Student: The target is a siderophore-interacting protein from Taibaiella, with this sequence: MPSVPKWIGNVMESVFSGSFTPVTVDTVSLPDEGLKQVRFKGNFSKSNISFVPGQKIEFRVSDTDYRHYTPAYFNKEEGICDVLFYLHDQGPGSRWAAALKAGDETKLMGPGGRMRLDRQAAMHVVYGDETSLGLFQGMAHEAAHLKVPYFCIAEMDAAHQHWGHLVPAAIHAVEKHTAFKAYNAKNLLQQWLQDYKEPKEQIAFYLSGNARAIQEFRKALFSQGFKSSQVQADPYWSEGKHGL

The starting minibinder is: DNAFLNTPEISELFSYLDKNYKFSAQKYADALAKELGISDKDKQAFLKKFNATGSTSNKDFFKLFKDHFPGLADQIDAFIAFMYDTFGELTMN

Predicted complex (target, then binder):
Amino acid sequence: MPSVPKWIGNVMESVFSGSFTPVTVDTVSLPDEGLKQVRFKGNFSKSNISFVPGQKIEFRVSDTDYRHYTPAYFNKEEGICDVLFYLHDQGPGSRWAAALKAGDETKLMGPGGRMRLDRQAAMHVVYGDETSLGLFQGMAHEAAHLKVPYFCIAEMDAAHQHWGHLVPAAIHAVEKHTAFKAYNAKNLLQQWLQDYKEPKEQIAFYLSGNARAIQEFRKALFSQGFKSSQVQADPYWSEGKHGL
Amino acid sequence: DNAFLNTPEISELFSYLDKNYKFSAQKYADALAKELGISDKDKQAFLKKFNATGSTSNKDFFKLFKDHFPGLADQIDAFIAFMYDTFGELTMN
Repeated sequence: MPSVPKWIGNVMESVFSGSFTPVTVDTVSLPDEGLKQVRFKGNFSKSNISFVPGQKIEFRVSDTDYRHYTPAYFNKEEGICDVLFYLHDQGPGSRWAAALKAGDETKLMGPGGRMRLDRQAAMHVVYGDETSLGLFQGMAHEAAHLKVPYFCIAEMDAAHQHWGHLVPAAIHAVEKHTAFKAYNAKNLLQQWLQDYKEPKEQIAFYLSGNARAIQEFRKALFSQGFKSSQVQADPYWSEGKHGL
Repeated sequence: DNAFLNTPEISELFSYLDKNYKFSAQKYADALAKELGISDKDKQAFLKKFNATGSTSNKDFFKLFKDHFPGLADQIDAFIAFMYDTFGELTMN
């Protein structure tokens, strides 16, 4: 989301105060440099809140900035929202997330959004990057619960290849290509498709992360005959744009 | 300009807000006046005019607000666009 004047956020919070849920930071942990896990606690039972893995929440991370995150875990009854923060820059979202400590109070809006596991599909392919770790964990948990197969491709920096083992999502990590968006992820997809022996019309795809990389991955899918009805896409970021 | 308020995207937002939130001209006017520096006198003049219409519509509120405070029309459109971005990402879809 782009930066907005402070007065806009203030009017939003005043008029729509019931859409913001107060939460407290319960625990923080740092599984690796640049990867921060935060458990938020709040009372979600007092609202018409629901959650399906793939949905997002929103925080006001500064007077002028808002960021979306895909929870790795959300439970209305327990009052729990877990977020895996990728601290990749010096932007307001990363600075805000880096400063979070137990006992801190904030507010979140959501969960919401369209992305969710398509129960009509027989196979699920999830694609993203380091910003998608919450999506990967949420989708993997949902697929396991529904006892459906899934395949996860994570395009991550060389320094983050081991992050696939820090998140319980059976992540197949590939390295980001220096020049061409989604290049290595497309190659892994093609190798996987060569071995895939079931009807391809029954595959659902969930694309996240970099907006340009999503476009390239989606083009590769369409060039291989996949239909737009098989693809859900949610861009989380793009170069030179404010975060989501 | 009423063209922005009639776009499909903004019409969808207003339909969503009217359906899912109890409309309050007082809440909007209080918050906008505080943040945009509208005097209590000017706020009450607007509210009297809006309440006389009998409307409980978000679209009618912002249409009349922009007509009553034409110097703030661009700022109001920016606020409406932010509502669309927020609710469109989280709740309307």

Tutor: Every structure and outcome here is a computed prediction about the interface, not a laboratory measurement.

Student: What happens when the binder's Thr86 goes to Gln and Asn93 to Arg?

Tutor: Predicted affinity increases, making this variant the incumbent. Thr86, in the binder's last helix, lay against the target's Met12 and Met109. The longer Gln gives up Met109, keeps Met12 and hydrogen-bonds to the target's Glu58. At the binder's tip, Arg93 only grazes the target's Arg114, where Asn rested more fully. The new bond is a plausible cause, but this pairing cannot assign credit.

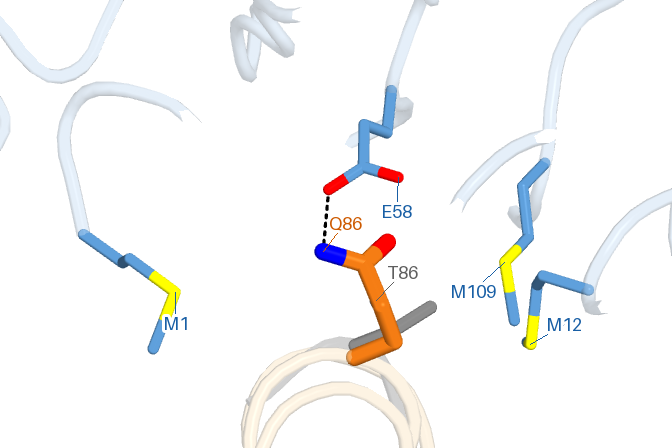
Thr86 to Gln, with the old side chain in gray, the new in orange, and target residues Met1, Met12, Glu58 and Met109 in blue. These views use one predicted model apiece and draw its polar contacts as dashes; the text follows the consensus of the predictions, so the two can differ.

Student: And returning Gln86 to Thr, with Arg93 kept?

Tutor: Predicted affinity decreases. Thr regains the target's Met109 but loses the bond to Glu58. Gln86 therefore helps in this setting, probably because its amide reaches a carboxylate that Thr cannot. It stays.

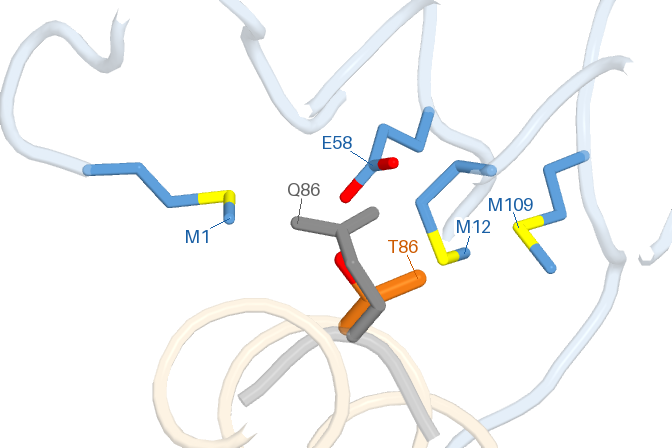
Gln86 to Thr, beside the target's Met1, Met12, Glu58 and Met109.

Student: What about Phe79 to Leu, earlier in that helix?

Tutor: That decreases predicted affinity. The Phe ring covers Trp7, Ile8, Val11 and Met12 on a target helix, whereas Leu misses Met12. The binder's Met83 picks up Met12 as Gln86 lets go of it, but the smaller Leu apparently fills this hydrophobic patch less well.

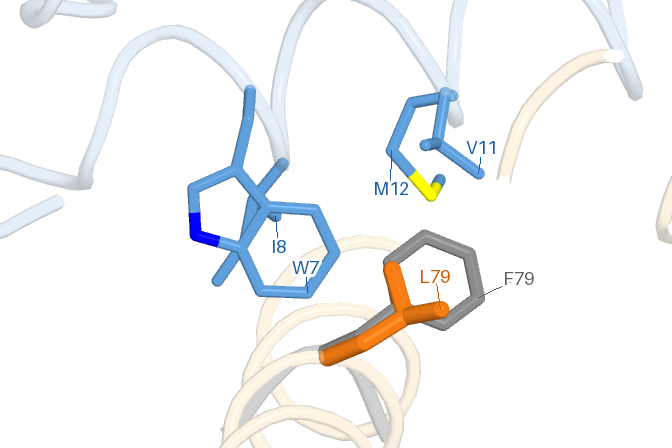
Phe79 to Leu, against the target's Trp7, Ile8, Val11 and Met12.

Student: How does Phe82 to His fare together with Leu90 to Glu?

Tutor: Predicted affinity decreases sharply. His82 keeps the target's Val4, Ile8 and Met12 but loses Tyr66. Near the end of the same binder helix, Leu90 nestled against the target's Lys56, His68, Met109 and Gly112, with a backbone hydrogen bond to Gly113; Glu merely brushes Gly112. The salt bridge from binder Glu89 to target Lys56 also disappears. Polar groups seem ill suited to these spots, though either mutation could be responsible.

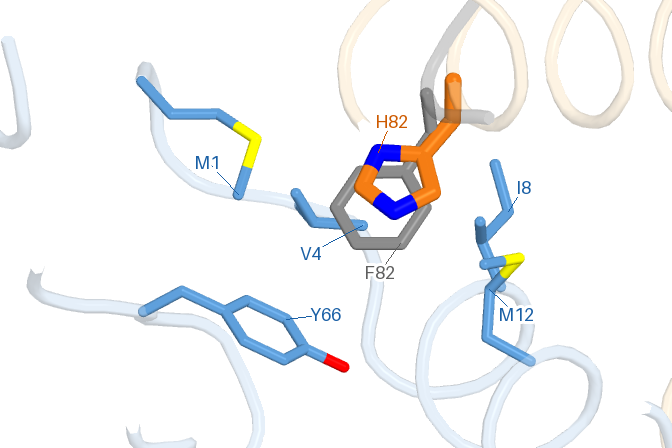
Phe82 to His, among the target's Met1, Val4, Ile8, Met12 and Tyr66.

Student: What does Leu90 to Thr do on its own?

Tutor: It brings a decrease in predicted affinity. Thr only skims the target's His68, Met109 and the loop from Pro111 to Gly113, and the backbone bond is gone. A longer nonpolar side chain may be needed to seat the binder's backbone against that loop.

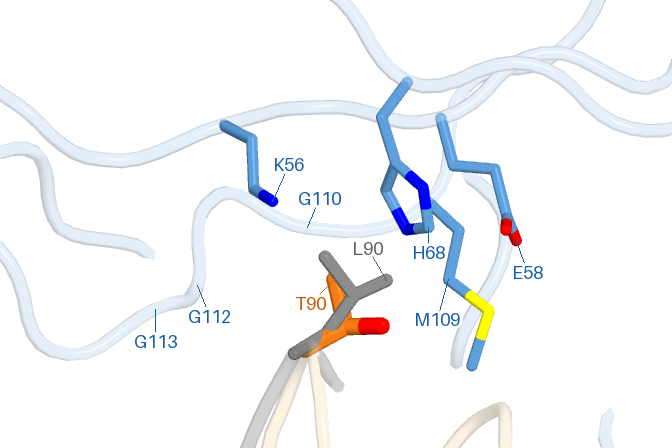
Leu90 to Thr, near the target's Lys56, His68, Met109, Gly112 and Gly113.

Student: In the binder's third helix, what about Tyr28 to Gln with Leu32 to Met?

Tutor: Predicted affinity is about the same, so the incumbent stands. Gln28 keeps the target's Val15 but loses Phe16, Met32 takes over Leu's place on Val11, and the binder's Lys27 gains Val15. The aromatic ring at 28 looks dispensable, at least in this combination.

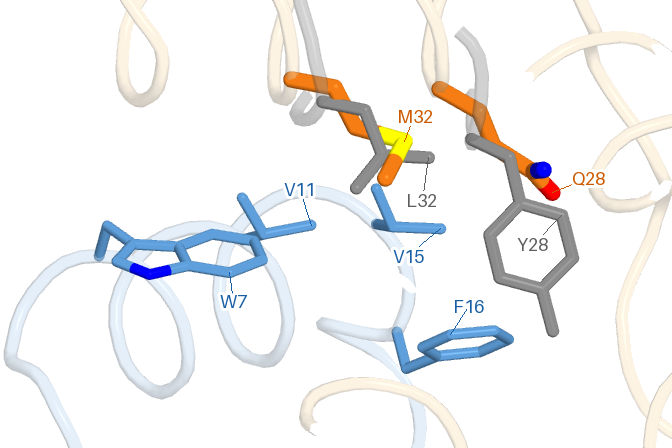
Tyr28 to Gln and Leu32 to Met, facing the target's Trp7, Val11, Val15 and Phe16.

Student: And Thr91 to Phe, near the binder's C-terminus?

Tutor: Predicted affinity increases, and this variant becomes the incumbent. Thr had no consistent contact with the target, while Phe lies on its Met109 and Gly110. A flat ring suits a flexible methionine and the exposed backbone of a glycine, so the gain likely comes from burying more surface.

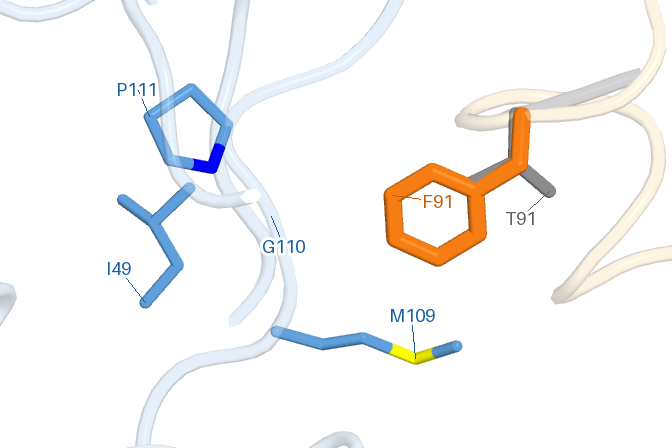
Thr91 to Phe, by the target's Ile49, Met109, Gly110 and Pro111.

Student: On that background, what comes of Gln86 to Thr with Gly88 to Arg?

Tutor: Little changes in predicted affinity, and neither is kept. Thr86 trades the target's Met1 and the Glu58 bond for Met109, which the binder's Phe87 releases. Neither Gly88 nor Arg88 engages the target. The contacts do not explain why losing Gln is tolerated now; Phe91 may cushion the loss, or Arg may steady the helix better than Gly.

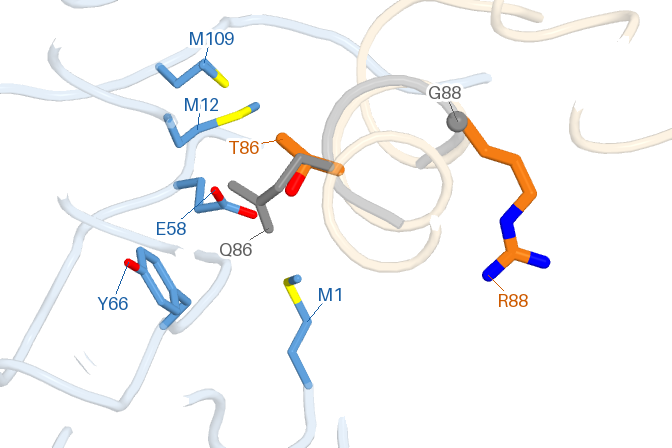
Gln86 to Thr and Gly88 to Arg, with the target's Met1, Met12, Glu58, Tyr66 and Met109.

Student: What about Glu35 to Tyr with Leu90 to Ser?

Tutor: Here predicted affinity decreases. Tyr35, in the binder's third helix, still touches the target's Trp7, Asn10 and Val11 but lacks Glu's hydrogen bond to Asn10. Ser90 loses all of Leu's steady contacts, and its neighbor Glu89 leaves the target's Lys56 and His68. The earlier Thr result makes the small, polar Ser the likelier cause.

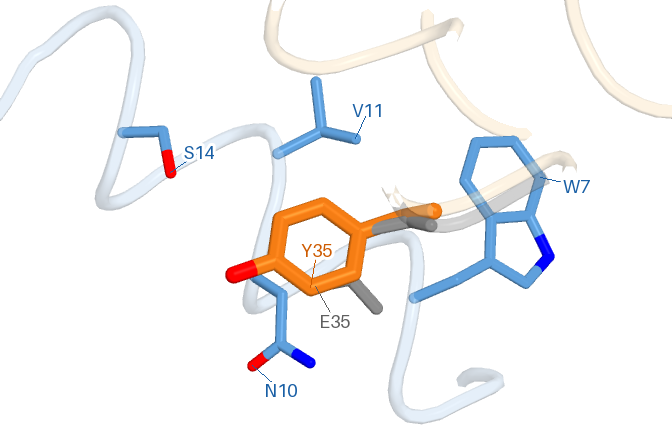
Glu35 to Tyr, alongside the target's Trp7, Asn10, Val11 and Ser14.

Student: And the binder's own His68 to Phe?

Tutor: Predicted affinity holds roughly steady. This position in the fifth helix has no lasting contact with the target before or after, and His stays.

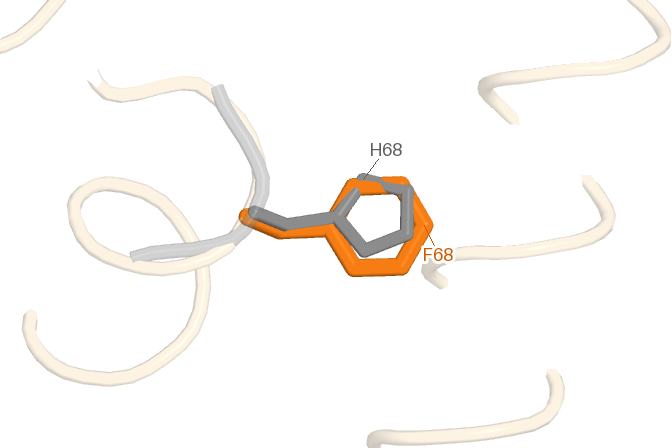
The binder's His68 to Phe, with no target residue close enough to draw.

Student: What does Glu35 to Phe do alone?

Tutor: It leaves predicted affinity essentially unchanged, so Glu remains. Phe preserves contact with the target's Trp7, Asn10 and Val11 without the hydrogen bond. Either that bond adds little or the ring compensates, which also points toward Ser90 as the trouble in the Tyr35 variant.

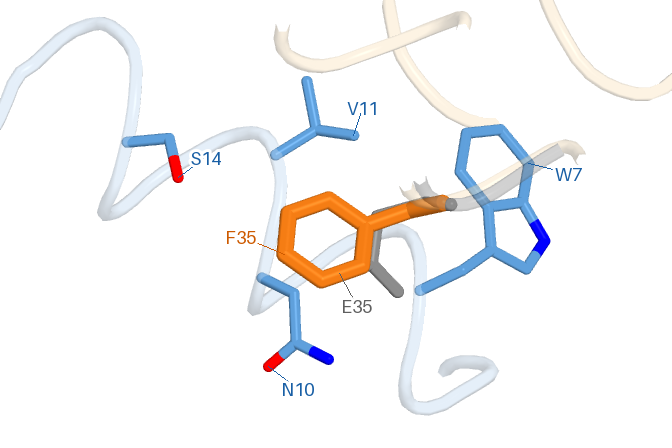
Glu35 to Phe, next to the target's Trp7, Asn10, Val11 and Ser14.

Student: How about Gln44 to Lys with Tyr84 to Arg?

Tutor: There is no clear shift in predicted affinity, and the incumbent is retained. These positions, in the binder's fourth and last helices, make no steady target contact in either form, so the added charges seem to find no partner. The binder's Gln86 slips off the target's Met12 without evident cost.

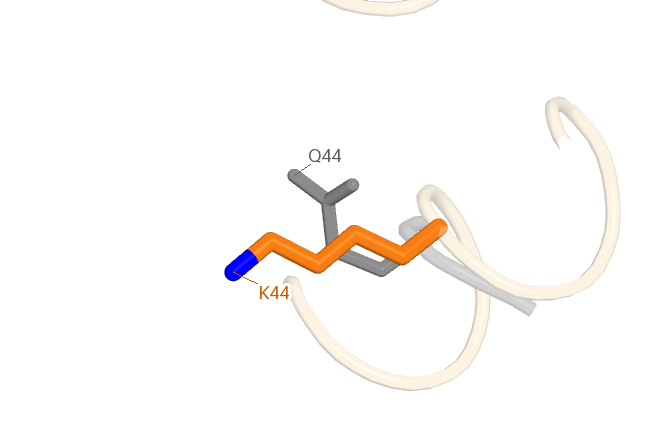
Gln44 to Lys, with no target residue within drawing range.

Student: And Ala31 to Leu, in the third helix?

Tutor: Predicted affinity decreases. Ala touched only the target's Val11. Leu adds Ser14 and Val15, and the binder's Lys27 gains Val15 and a bond to the Ser14 backbone. However, the binder's Tyr28 loses Phe16 and its Glu35 loses Asn10. Other variants tolerated similar losses, so the cause may be extra bulk disturbing how the helices fit together.

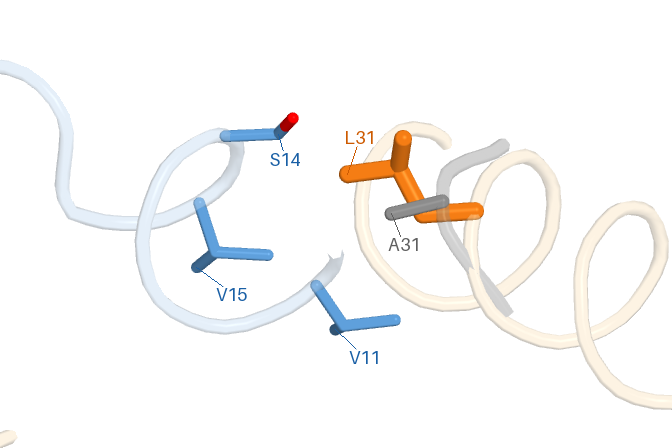
Ala31 to Leu, opposite the target's Val11, Ser14 and Val15.

Student: What about Gln75 to Leu with Phe87 to Trp, both in the last helix?

Tutor: The decrease in predicted affinity is large. Leu75 rests on the target's Trp7, as Gln did. Trp87 keeps the target's Met12 and Phe16 but exchanges Met109 for Ser19, while binder Gln86 loses Met12 and Arg93 loses Arg114. The bigger ring may fit poorly between the target's helix and strand, although Leu75 cannot be ruled out.

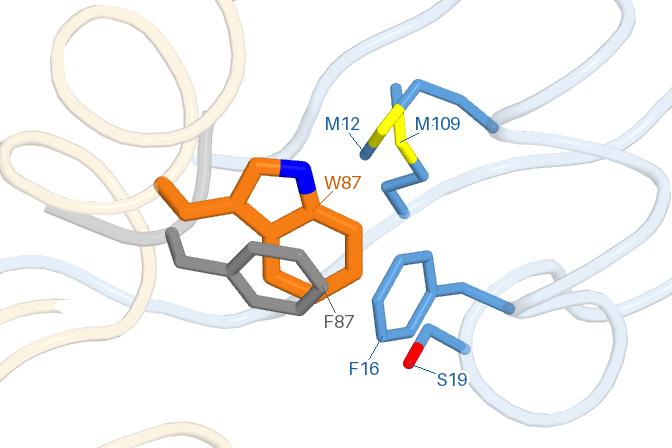
Phe87 to Trp, amid the target's Met12, Phe16, Ser19 and Met109.

Student: And Leu90 to Met?

Tutor: Predicted affinity stays about level, and Leu is kept. Met retains the target's Lys56, Met109 and Gly112 and the backbone bond to Gly113, adding Ile57, while the binder's Phe87 loses Met109. This fits a need for nonpolar reach, which Glu, Thr and Ser lack.

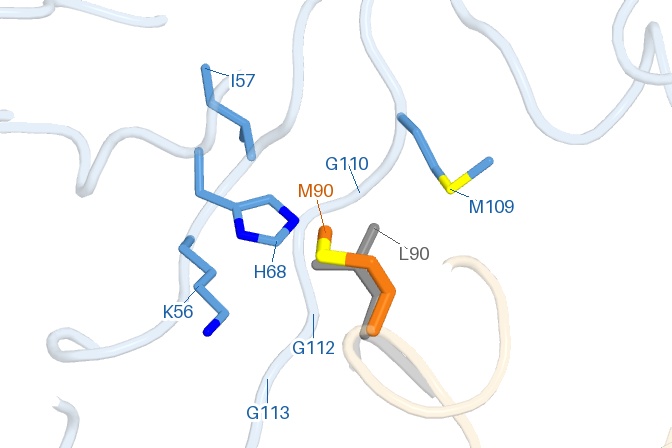
Leu90 to Met, near the target's Lys56, Ile57, Met109, Gly112 and Gly113.

Student: What happens with Ala78 to Pro?

Tutor: Predicted affinity hardly moves, and Ala stays. Both residues just graze the target's Ile8. Proline often disrupts helices, so its tolerance within the binder's last helix is something the contacts leave unexplained.

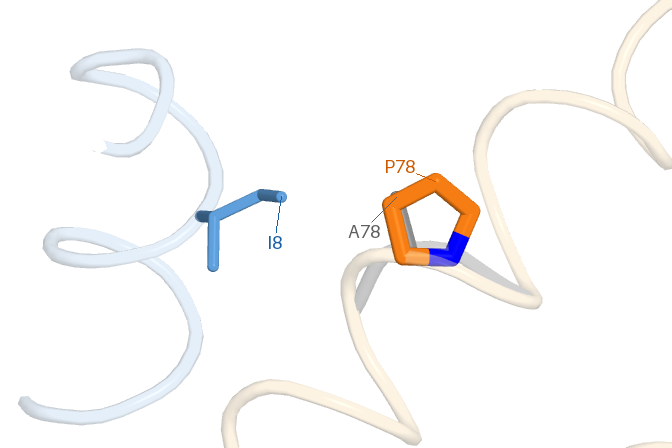
Ala78 to Pro, beside the target's Ile8.

Student: Which design comes out best overall?

Tutor: The incumbent with Thr86 to Gln, Thr91 to Phe and Asn93 to Arg. Its predicted affinity is far higher than at the start, and its interface is modelled with confidence. Its sequence is: DNAFLNTPEISELFSYLDKNYKFSAQKYADALAKELGISDKDKQAFLKKFNATGSTSNKDFFKLFKDHFPGLADQIDAFIAFMYDQFGELFMR

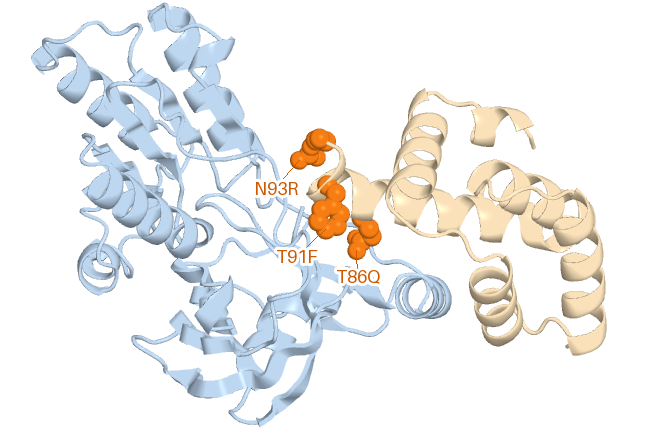
The final complex, with the target pale blue, the binder pale orange and the side chains that differ from the start as orange spheres.

Student: So what does this target want from a binder?

Tutor: The predictions favor hydrophobic cover along the target's helical face from Trp7 to Phe16, continuing to Met109 and the adjoining loop. Much of that comes from the binder's last helix, with Phe at 79, Leu or Met at 90, and Phe at 91. Phe82 and Phe87 also look worth keeping, though they were changed only in pairs.

Among polar contacts, the predictions favor Gln86 reaching the target's Glu58, a benefit that seems to depend on context. The best design also keeps the salt bridge from binder Glu89 to target Lys56, while Arg93's own contribution is unproven.

In the binder's third helix, small Ala is preferred to Leu at 31, whereas 28, 32 and 35 appear more forgiving. Avoid shrinking 79, crowding 31 or putting a short or polar residue at 90, and expect little from mutations that never reach the target.